The target is a formyltransferase family protein from Helicobacter pullorum: MLFPHRPYSKKSVSAESIAIRHRIPYRRCLSDMEIDGECDVYLVAGSNILSKKCVESKRIINAHPGIIPMVRGLDSFKWAIYEDKPLGVTLHYLSEETDKGEIISIMQTFIYEGDTIETLARRHYENEIYMLSNFLFYLENPTNYFVGIQECESKRRMGIVIEREMLNKVPLYVQRWKV

The starting binder is a nanobody: QVQLVESGGGSVQAGGSLRLSCAASGNIDKMFAIGWFRQAPGKEREGVAALFTFVDSTYYADSVKGRFTVSLDNAKNTVYLQMNSLKPEDTALYYCAAARNLGSGGTFSPSDMNYWGQGTQVTVSA

The two are predicted to dock like this:
């Protein structure tokens, strides 16, 4: 991996510390099979791949860093740049049998003159956070854009050779897609 | 900049058909949405049919579903509206419009459009 697509900070505050500060219940689980409770909806905010049983038994919302169905799977931010596709975040329900109709909303990540891979990655990640933080708004105002959306193949993690090519494409990608 | 020029409007009797064309100058394949609005006298402009090109999806107003078909010819940089089984209520000035960005709220709304054509009149007589 030549470039991590999400910003990292070694001085970040732990989830437990945040929960204590805001008096939110906190529990550490060893696996997703230990998740209990009877919430109407669950949010994914940075997890490993969830088990089939967990996904089938719960209504789980995820903010995917690609425009579904156009860009699915791992490294969607990088694949969008490599394949010359627009950037966007998709708020959707998780499902093993996900087809059309599972999408809640899509937010475009705008591209501006002077953007670099770093500024794009940060803006894109901030859009992921914004959609998850405001998920109730999107549930109350669902989009109709996506009726009849076709399936596309899910992407695997980008190999280092393709990642280098993707990084070289960034200047032209910005010129092509800038607002 | 993108320029949109409509053609194909005219007068037709109820039950007839018309095909509207919208020729685009500029890069239409980078638009999130392109399609058709209409405005009848004394009414607000309303969305009729659209292509959401990046998600390969279509929109149709309930009043035209099954009768109107929107399509795109990328080679000619032209979007079409095939209007069949026309009714007097379809009488309006029809506008081609395109959005370069995804609109908030996920609807096909005039406020989300960046480019507009001048309009072509469709008149359907009883």
């Amino acid at each position: 991996m030549l470039f991590p697509h999400r910003p990292y900070s070694k001085k970040s505050v732990s989830a437990e510390s945040i929960a204590i500060r805001h008096r939110i219940p906190y529990r550490r689980c060893l696996s997703d099979m230990e998740i209990d409770g009877e919430c109407d909806v669950y949010l994914v905010a940075g997890s490993n791949i969830l088990s089939k049983k967990c996904v089938e038994s719960k209504r789980i919302i995820n903010a995917h860093p690609g425009i579904i169905p156009m860009v699915r799977g791992l490294d969607s931010f990088k694949w969008a740049i490599y394949e010359d596709k627009p950037l966007g975040v998709t708020l959707h329900y998780l499902s093993e049998e996900t087809d059309k109709g599972e999408i809640i909303s899509i937010m475009q990540t705008f591209i501006y003159e002077g953007d670099t891979i770093e500024t794009l990655a940060r803006r894109h990640y901030e859009n992921e956070i914004y959609m998850l933080s405001n998920f109730l708004f999107y549930l109350e105002n669902p989009t109709n854009y996506f009726v009849g959306i076709q399936e596309c193949e899910s992407k695997r993690r980008m190999g280092i050779v393709i990642e280098r090519e993707m990084l070289n494409k960034v200047p032209l990608y910005v010129q092509r897609w800038k607002v | 900049q993108v320029q949109l020029v409509e053609s194909g409007g005219g007068s037709v009797q109820a039950g007839g058909s018309l095909r509207l064309s919208c020729a685009a100058s500029g890069n239409i394949d980078k638009m999130f949405a392109i399609g058709w609005f209409r405005q009848a006298p004394g009414k607000e402009r309303e969305g009729v049919a659209a292509l959401f090109t990046f998600v390969d999806s279509t929109y149709y107003a309930d009043s035209v579903k099954g009768r109107f078909t929107v399509s795109l010819d990328n080679a000619k940089n032209t979007v079409y509206l095939q209007m069949n089984s026309l009714k007097p209520e379809d009488t309006a000035l029809y506008y081609c419009a395109a959005a370069r960005n995804l609109g908030s709220g996920g609807t096909f709304s005039p406020s989300d459009m960046n480019y507009w054509g001048q309009g072509t009149q469709v008149t359907v007589s009883a």

The site combines a nonpolar target patch (Ile67, Met70, Pro86, Trp177), a strand carrying Ile106 and Gln108, and a loop around Tyr145 and Phe146. Residues belong to the binder unless marked as the target's, and numbering is sequential along each chain, not by antibody convention.

All structures and binding outcomes here are computed, and none has been measured. Each candidate is made from the baseline, the best design so far, and compared with it.

## Candidate 1

Is binding stronger or weaker with p.Ser57Asp, p.Leu102Ile and p.Thr107Val?

Result: Weaker, by prediction. In the baseline, Ser57 hydrogen-bonds to the backbone of target Tyr145 and Val147, and Leu102 rests against target Ile106 and Tyr145. Aspartate cannot donate hydrogen bonds as serine does, which may matter, but the candidate has no reliable placement.

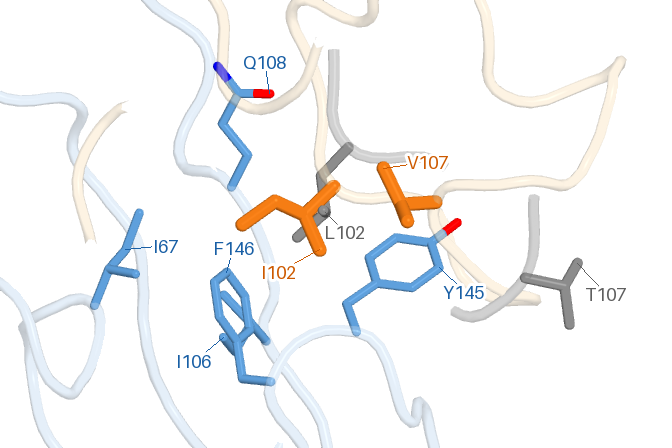
Substitutions p.Leu102Ile and p.Thr107Val, old side chains gray and new ones orange, with target Ile106, Gln108 and Tyr145 in blue. In every panel, a dashed line is a polar contact in that particular model; the text goes by what most predictions agree on, which may be fewer bonds.

## Candidate 2

Do p.Lys30Leu, p.Phe54Tyr and p.Leu102Arg give tighter binding than the baseline?

Result: No; predicted binding is weaker. Phe54 normally lies against target Met70, Pro86 and Trp177. Adding a hydroxyl there and a charge at 102 may spoil nonpolar packing, though the new contacts are uncertain.

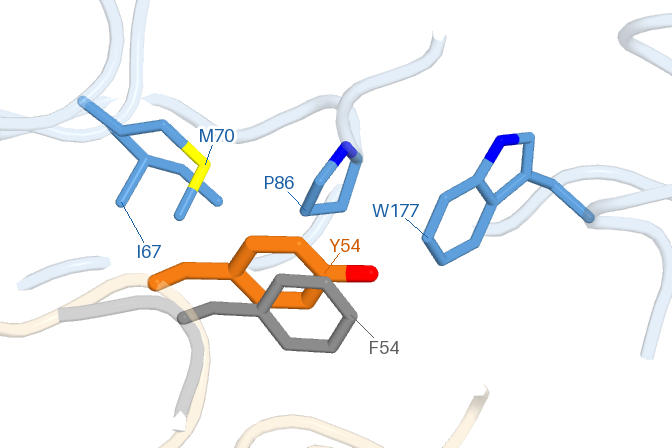
Substitution p.Phe54Tyr, overlaid on the baseline pose, with target Met70, Pro86 and Trp177.

## Candidate 3

Should I worry about binding with p.Phe52Ile, p.Phe54Lys and p.Ser57Asp?

Result: Yes, it is predicted to worsen. CDR2 gives up the rings that meet target Tyr145 and the nonpolar patch. Burying lysine in that patch would probably be costly, but no dependable pose emerges.

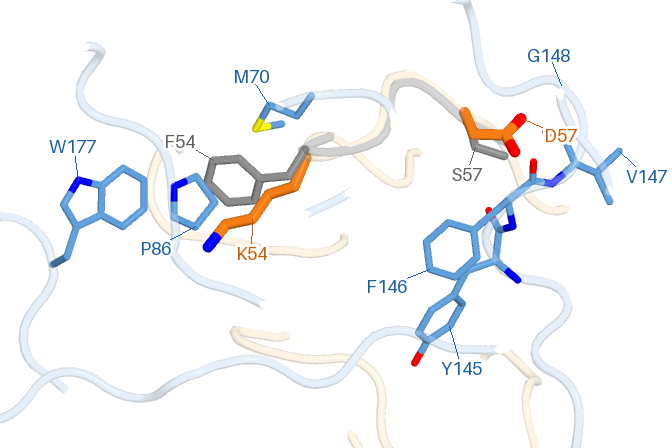
Substitutions p.Ser57Asp and p.Phe54Lys, overlaid on the baseline pose, with target Met70, Tyr145 and Trp177.

## Candidate 4

Is binding gained or reduced with p.Phe54Asn, p.Leu102Ile and p.Gly106Ala?

Result: Reduced, in the model. Small, polar asparagine seems a poor replacement for the Phe54 ring, while Gly106 only grazes the target loop. Without a trustworthy pose, the cause stays open.

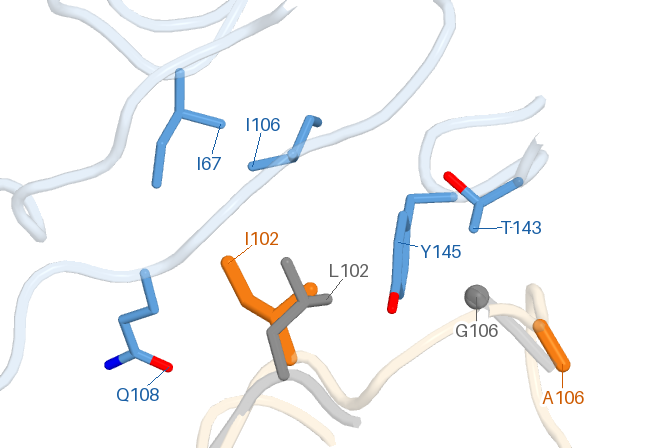
Substitutions p.Leu102Ile and p.Gly106Ala with target Ile106, Thr143 and Tyr145.

## Candidate 5

How do p.Phe32Ile, p.Ser57Asp and p.Asn101Tyr affect binding?

Result: Unfavourably; predicted binding suffers. Baseline Phe32 covers target Ile67, Pro86 and Gln108, and Asn101 hydrogen-bonds to that glutamine. Isoleucine may underfill its space and tyrosine overfill its own, although neither can be placed with confidence.

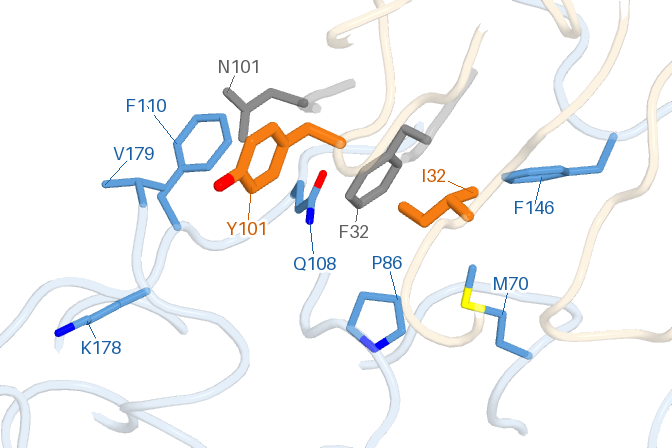
Substitutions p.Asn101Tyr and p.Phe32Ile with target Pro86, Gln108 and Phe110.

## Candidate 6

Do p.Ser57Thr, p.Arg100Phe and p.Gly103Arg impair binding?

Result: Yes, computed binding is impaired. Threonine adds a branch where Ser57 meets the target backbone, and arginine adds bulk where Gly103 skims target Tyr145. Crowding is plausible, but the new geometry is unresolved.

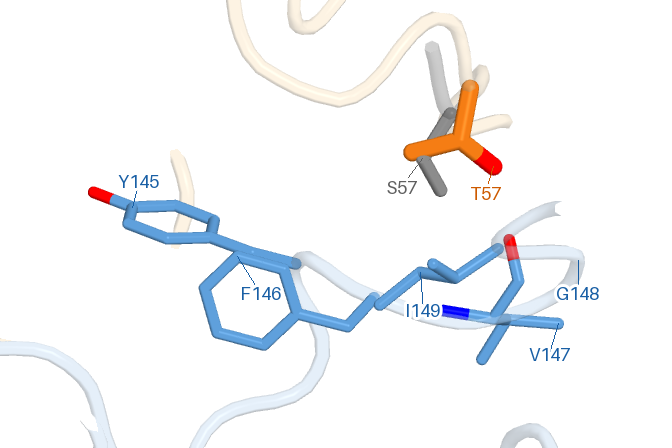
Substitution p.Ser57Thr, overlaid on the baseline pose, with target Tyr145, Phe146 and Val147.

## Candidate 7

Which describes binding with p.Phe52Tyr, p.Val55Asp and p.Arg100Met: stronger or weaker?

Result: Weaker, as modelled, so the starting design remains the baseline. Val55 touches target Pro69 and Phe146, nonpolar neighbours unlikely to suit a carboxylate. No reliable pose is available to check this.

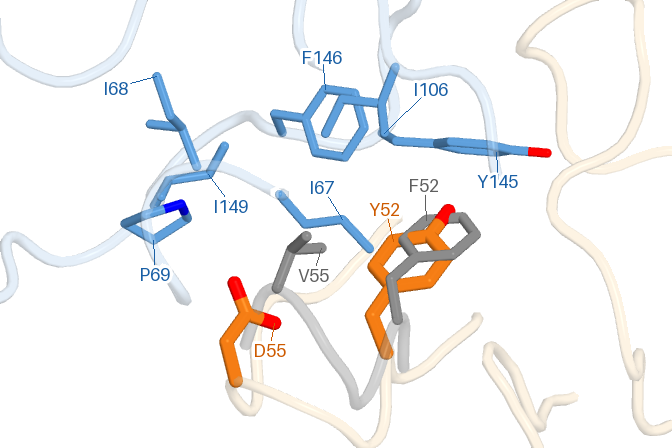
Substitutions p.Val55Asp and p.Phe52Tyr, overlaid on the baseline pose, with target Pro69, Tyr145 and Phe146.

## Candidate 8

With p.Lys30Arg and p.Asp56Gly, does the nanobody bind more tightly?

Result: Yes, it is predicted to, and both substitutions enter the baseline. Arg30 keeps lysine's contact with target Trp177 but not target Arg176, Gly56 brushes target Gly148, and Ser57 loses its bond to target Val147. These contacts do not explain the gain, though glycine may let CDR2 bend more easily.

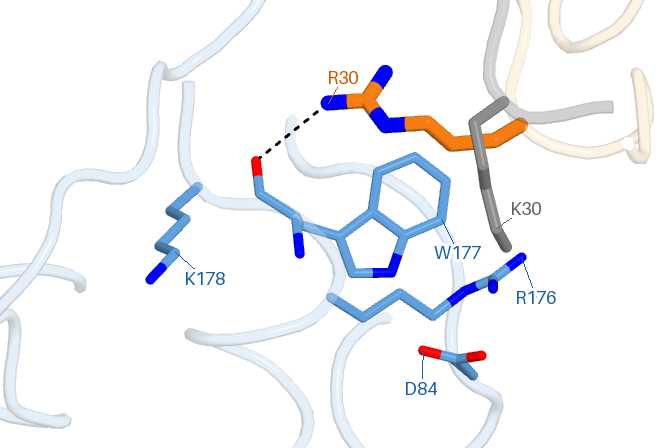
Substitution p.Lys30Arg with target Asp84, Arg176 and Trp177.

## Candidate 9

Are p.Phe32Ile and p.Leu102Phe a worry for binding?

Result: Yes, it is predicted to worsen greatly. Position 32 loses its ring against target Pro86 and Gln108, while 102 gains one that may not fit beside target Ile106 and Tyr145. The pose becomes uncertain, and either change could be responsible.

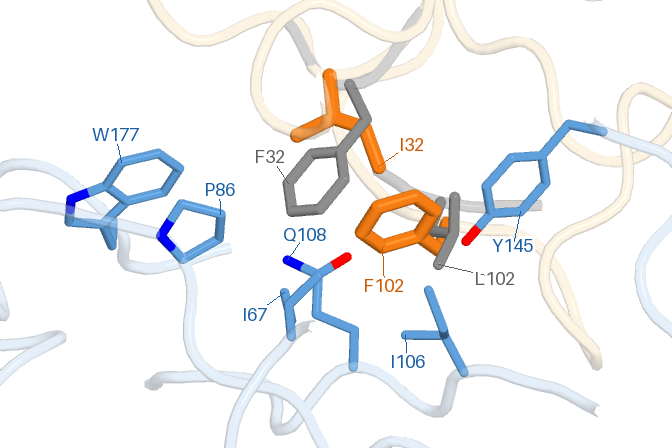
Substitutions p.Leu102Phe and p.Phe32Ile with target Pro86, Ile106, Gln108 and Tyr145.

## Candidate 10

Do p.Phe54Val, p.Gly56Phe and p.Asn101Leu raise or reduce binding?

Result: They reduce predicted binding sharply. Valine offers less surface to target Pro86 and Trp177, phenylalanine restricts the backbone at 56, and leucine cannot reproduce the Asn101 hydrogen bond to target Gln108. Any could contribute, as the candidate has no settled placement.

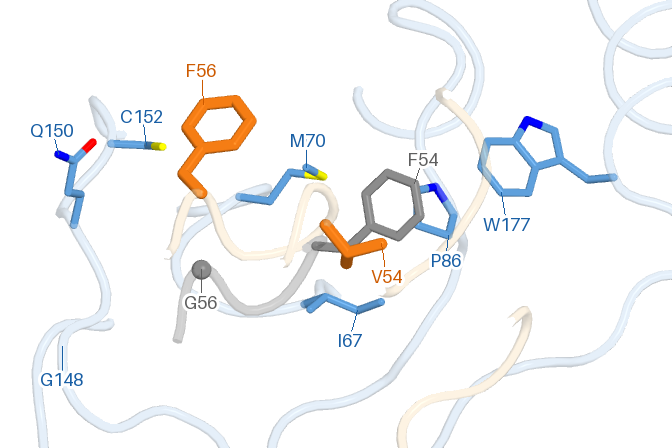
Substitutions p.Phe54Val and p.Gly56Phe with target Pro86, Gly148 and Trp177.

## Candidate 11

What is the effect of p.Phe32Trp, p.Ile34Leu and p.Asn101Thr?

Result: Favourable; modelled binding improves, and all three are kept. The larger Trp32 ring retains target Pro86 and Gln108 and also reaches target Ile67 and Leu87. Thr101 gives up the hydrogen bond to target Gln108 but lies against target Phe110 and Val179, while the Arg100 backbone now bonds to that glutamine. Leu34 makes no lasting target contact. Broader packing may explain the gain, but no substitution is tested alone.

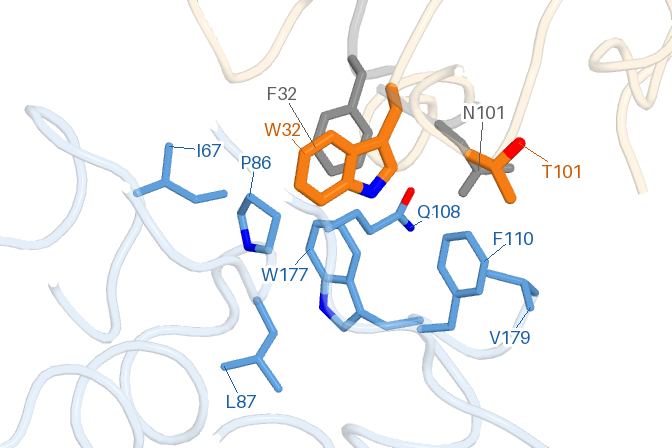
Substitutions p.Phe32Trp and p.Asn101Thr with target Ile67, Leu87, Gln108 and Phe110.

## Candidate 12

Is binding impaired by p.Ser57Arg and p.Thr101Asn?

Result: Yes, by prediction. Arg57 leans on target Tyr145 and Phe146 without serine's hydrogen bonds. Asn101 regains its bond to target Gln108, but the Arg100 backbone bond disappears, as does Trp32's contact with target Leu87. Restoring one interaction can evidently come with the loss of others.

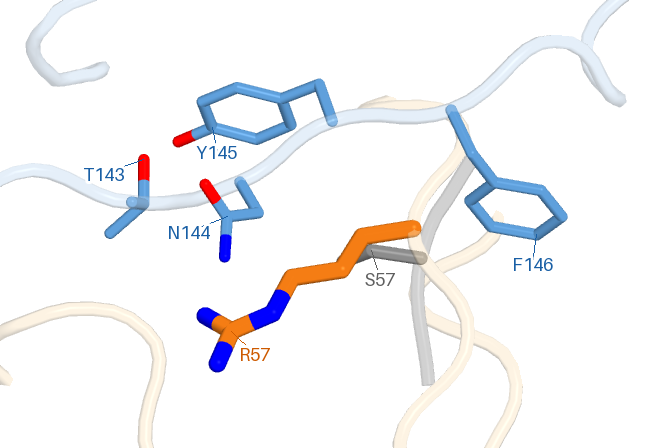
Substitution p.Ser57Arg with target Tyr145 and Phe146.

## Candidate 13

Do p.Ala99Ser, p.Arg100Lys and p.Gly106Ser make binding stronger or weaker?

Result: Stronger, as computed, and this becomes the baseline. Like arginine, Lys100 touches target Val179 and bonds through its backbone to target Gln108. Ser99 has no persistent target contact, Ser106 only grazes target Thr143, and Val55 leaves target Phe146, so the contacts offer no clear explanation.

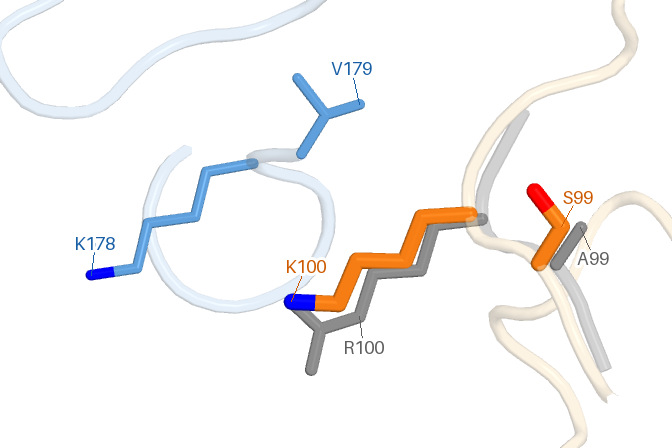
Substitutions p.Arg100Lys and p.Ala99Ser with target Lys178 and Val179.

## Candidate 14

Is binding tighter with p.Lys100Arg and p.Ser109Arg?

Result: No, predicted binding is essentially unchanged, and the baseline stays. Arg100 adds a hydrogen bond to the backbone of target Lys178, perhaps merely replacing one to water. Position 109 makes no steady contact with the target either way.

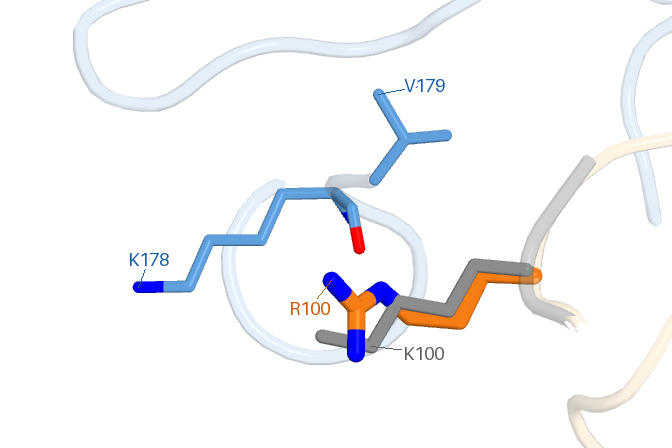
Substitution p.Lys100Arg with target Lys178 and Val179.

## Candidate 15

Should I be concerned about p.Ile28Thr, p.Trp32Phe and p.Gly56Asp?

Result: Yes, binding is expected to be far weaker. The smaller ring at 32 may cover less of the nonpolar patch, and aspartate may disturb the backbone hydrogen bond Gly56 now makes with target Phe146. Ile28 has no steady target contact, but with no credible new pose its role cannot be excluded.

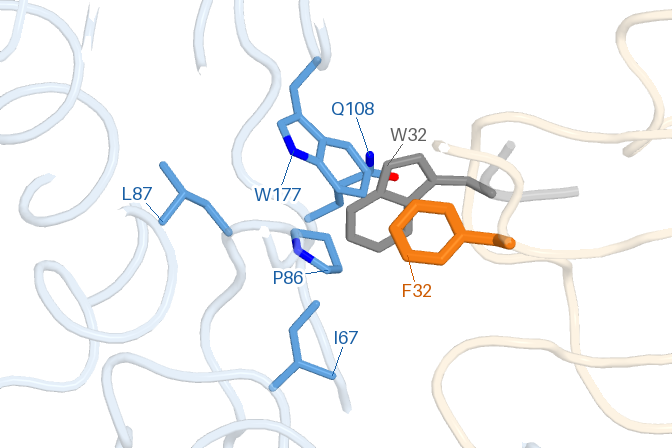
Substitution p.Trp32Phe with target Ile67, Pro86, Leu87 and Gln108.

## Candidate 16

Is binding gained or reduced with p.Thr53Gln and p.Lys100Arg?

Result: Neither; the prediction is about level, and they are not kept. Position 53 still only brushes target Ile149, and Arg100 preserves lysine's contacts. Either long, basic side chain appears to serve at 100.

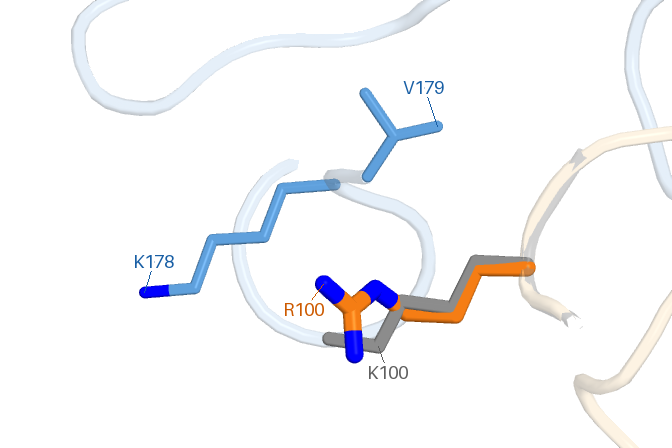
Substitution p.Lys100Arg beside target Lys178 and Val179.

## Candidate 17

How would you characterise the effect of p.Arg30Tyr and p.Phe54Trp?

Result: Neutral; modelled binding is about the same, so the baseline stands. Its Arg30 forms a salt bridge with target Asp84 but sits near the positive target Arg176. Tyr30 hydrogen-bonds to that aspartate instead, possibly shedding attraction and repulsion together. Trp54 meets the same target residues as phenylalanine, while Val55 loses contact with target Tyr145.

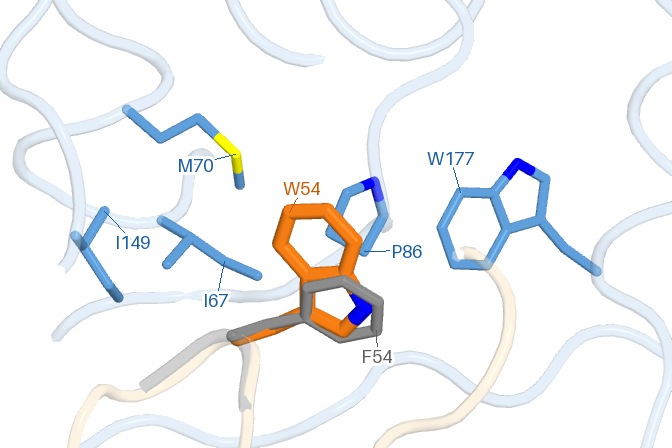
Substitution p.Phe54Trp with target Met70, Pro86 and Trp177.

## Which design comes out best?

Candidate 13 is predicted to bind far better than the start, with moderate confidence in its interface. It carries p.Lys30Arg, p.Phe32Trp, p.Ile34Leu, p.Asp56Gly, p.Ala99Ser, p.Arg100Lys, p.Asn101Thr and p.Gly106Ser.

Its sequence is: QVQLVESGGGSVQAGGSLRLSCAASGNIDRMWALGWFRQAPGKEREGVAALFTFVGSTYYADSVKGRFTVSLDNAKNTVYLQMNSLKPEDTALYYCAASKTLGSGSTFSPSDMNYWGQGTQVTVSA

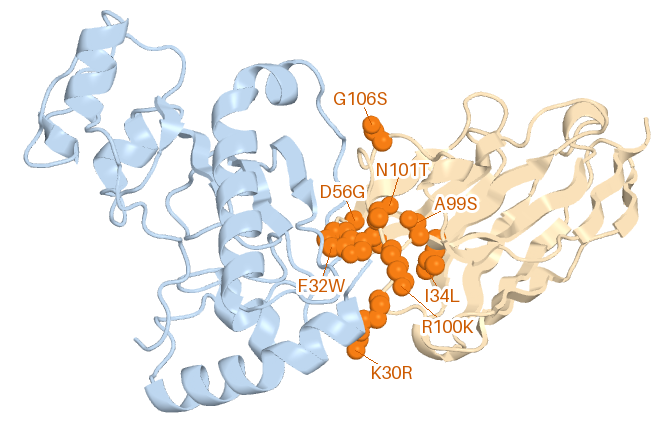
The final complex, with the target pale blue, the binder pale orange and side chains that differ from the start as orange spheres.

## What does this target want?

The predictions favour aromatic rings on the nonpolar patch: tryptophan at 32, and phenylalanine or tryptophan at 54. Arginine or tyrosine at 30 can partner target Asp84. Along the target loop at Tyr145 and Phe146, they favour nonpolar Val55, flexible Gly56 and small Ser57. In CDR3, they favour lysine or arginine at 100 and leucine at 102, both bonding through their backbones to target Gln108, with compact Thr101 against target Phe110.

Candidates fare worse in the predictions when they remove the ring at 32 or 54, put a charge at 55, or replace Gly56, Ser57 or Leu102. Because the substitutions come in groups, each of these preferences is an inference.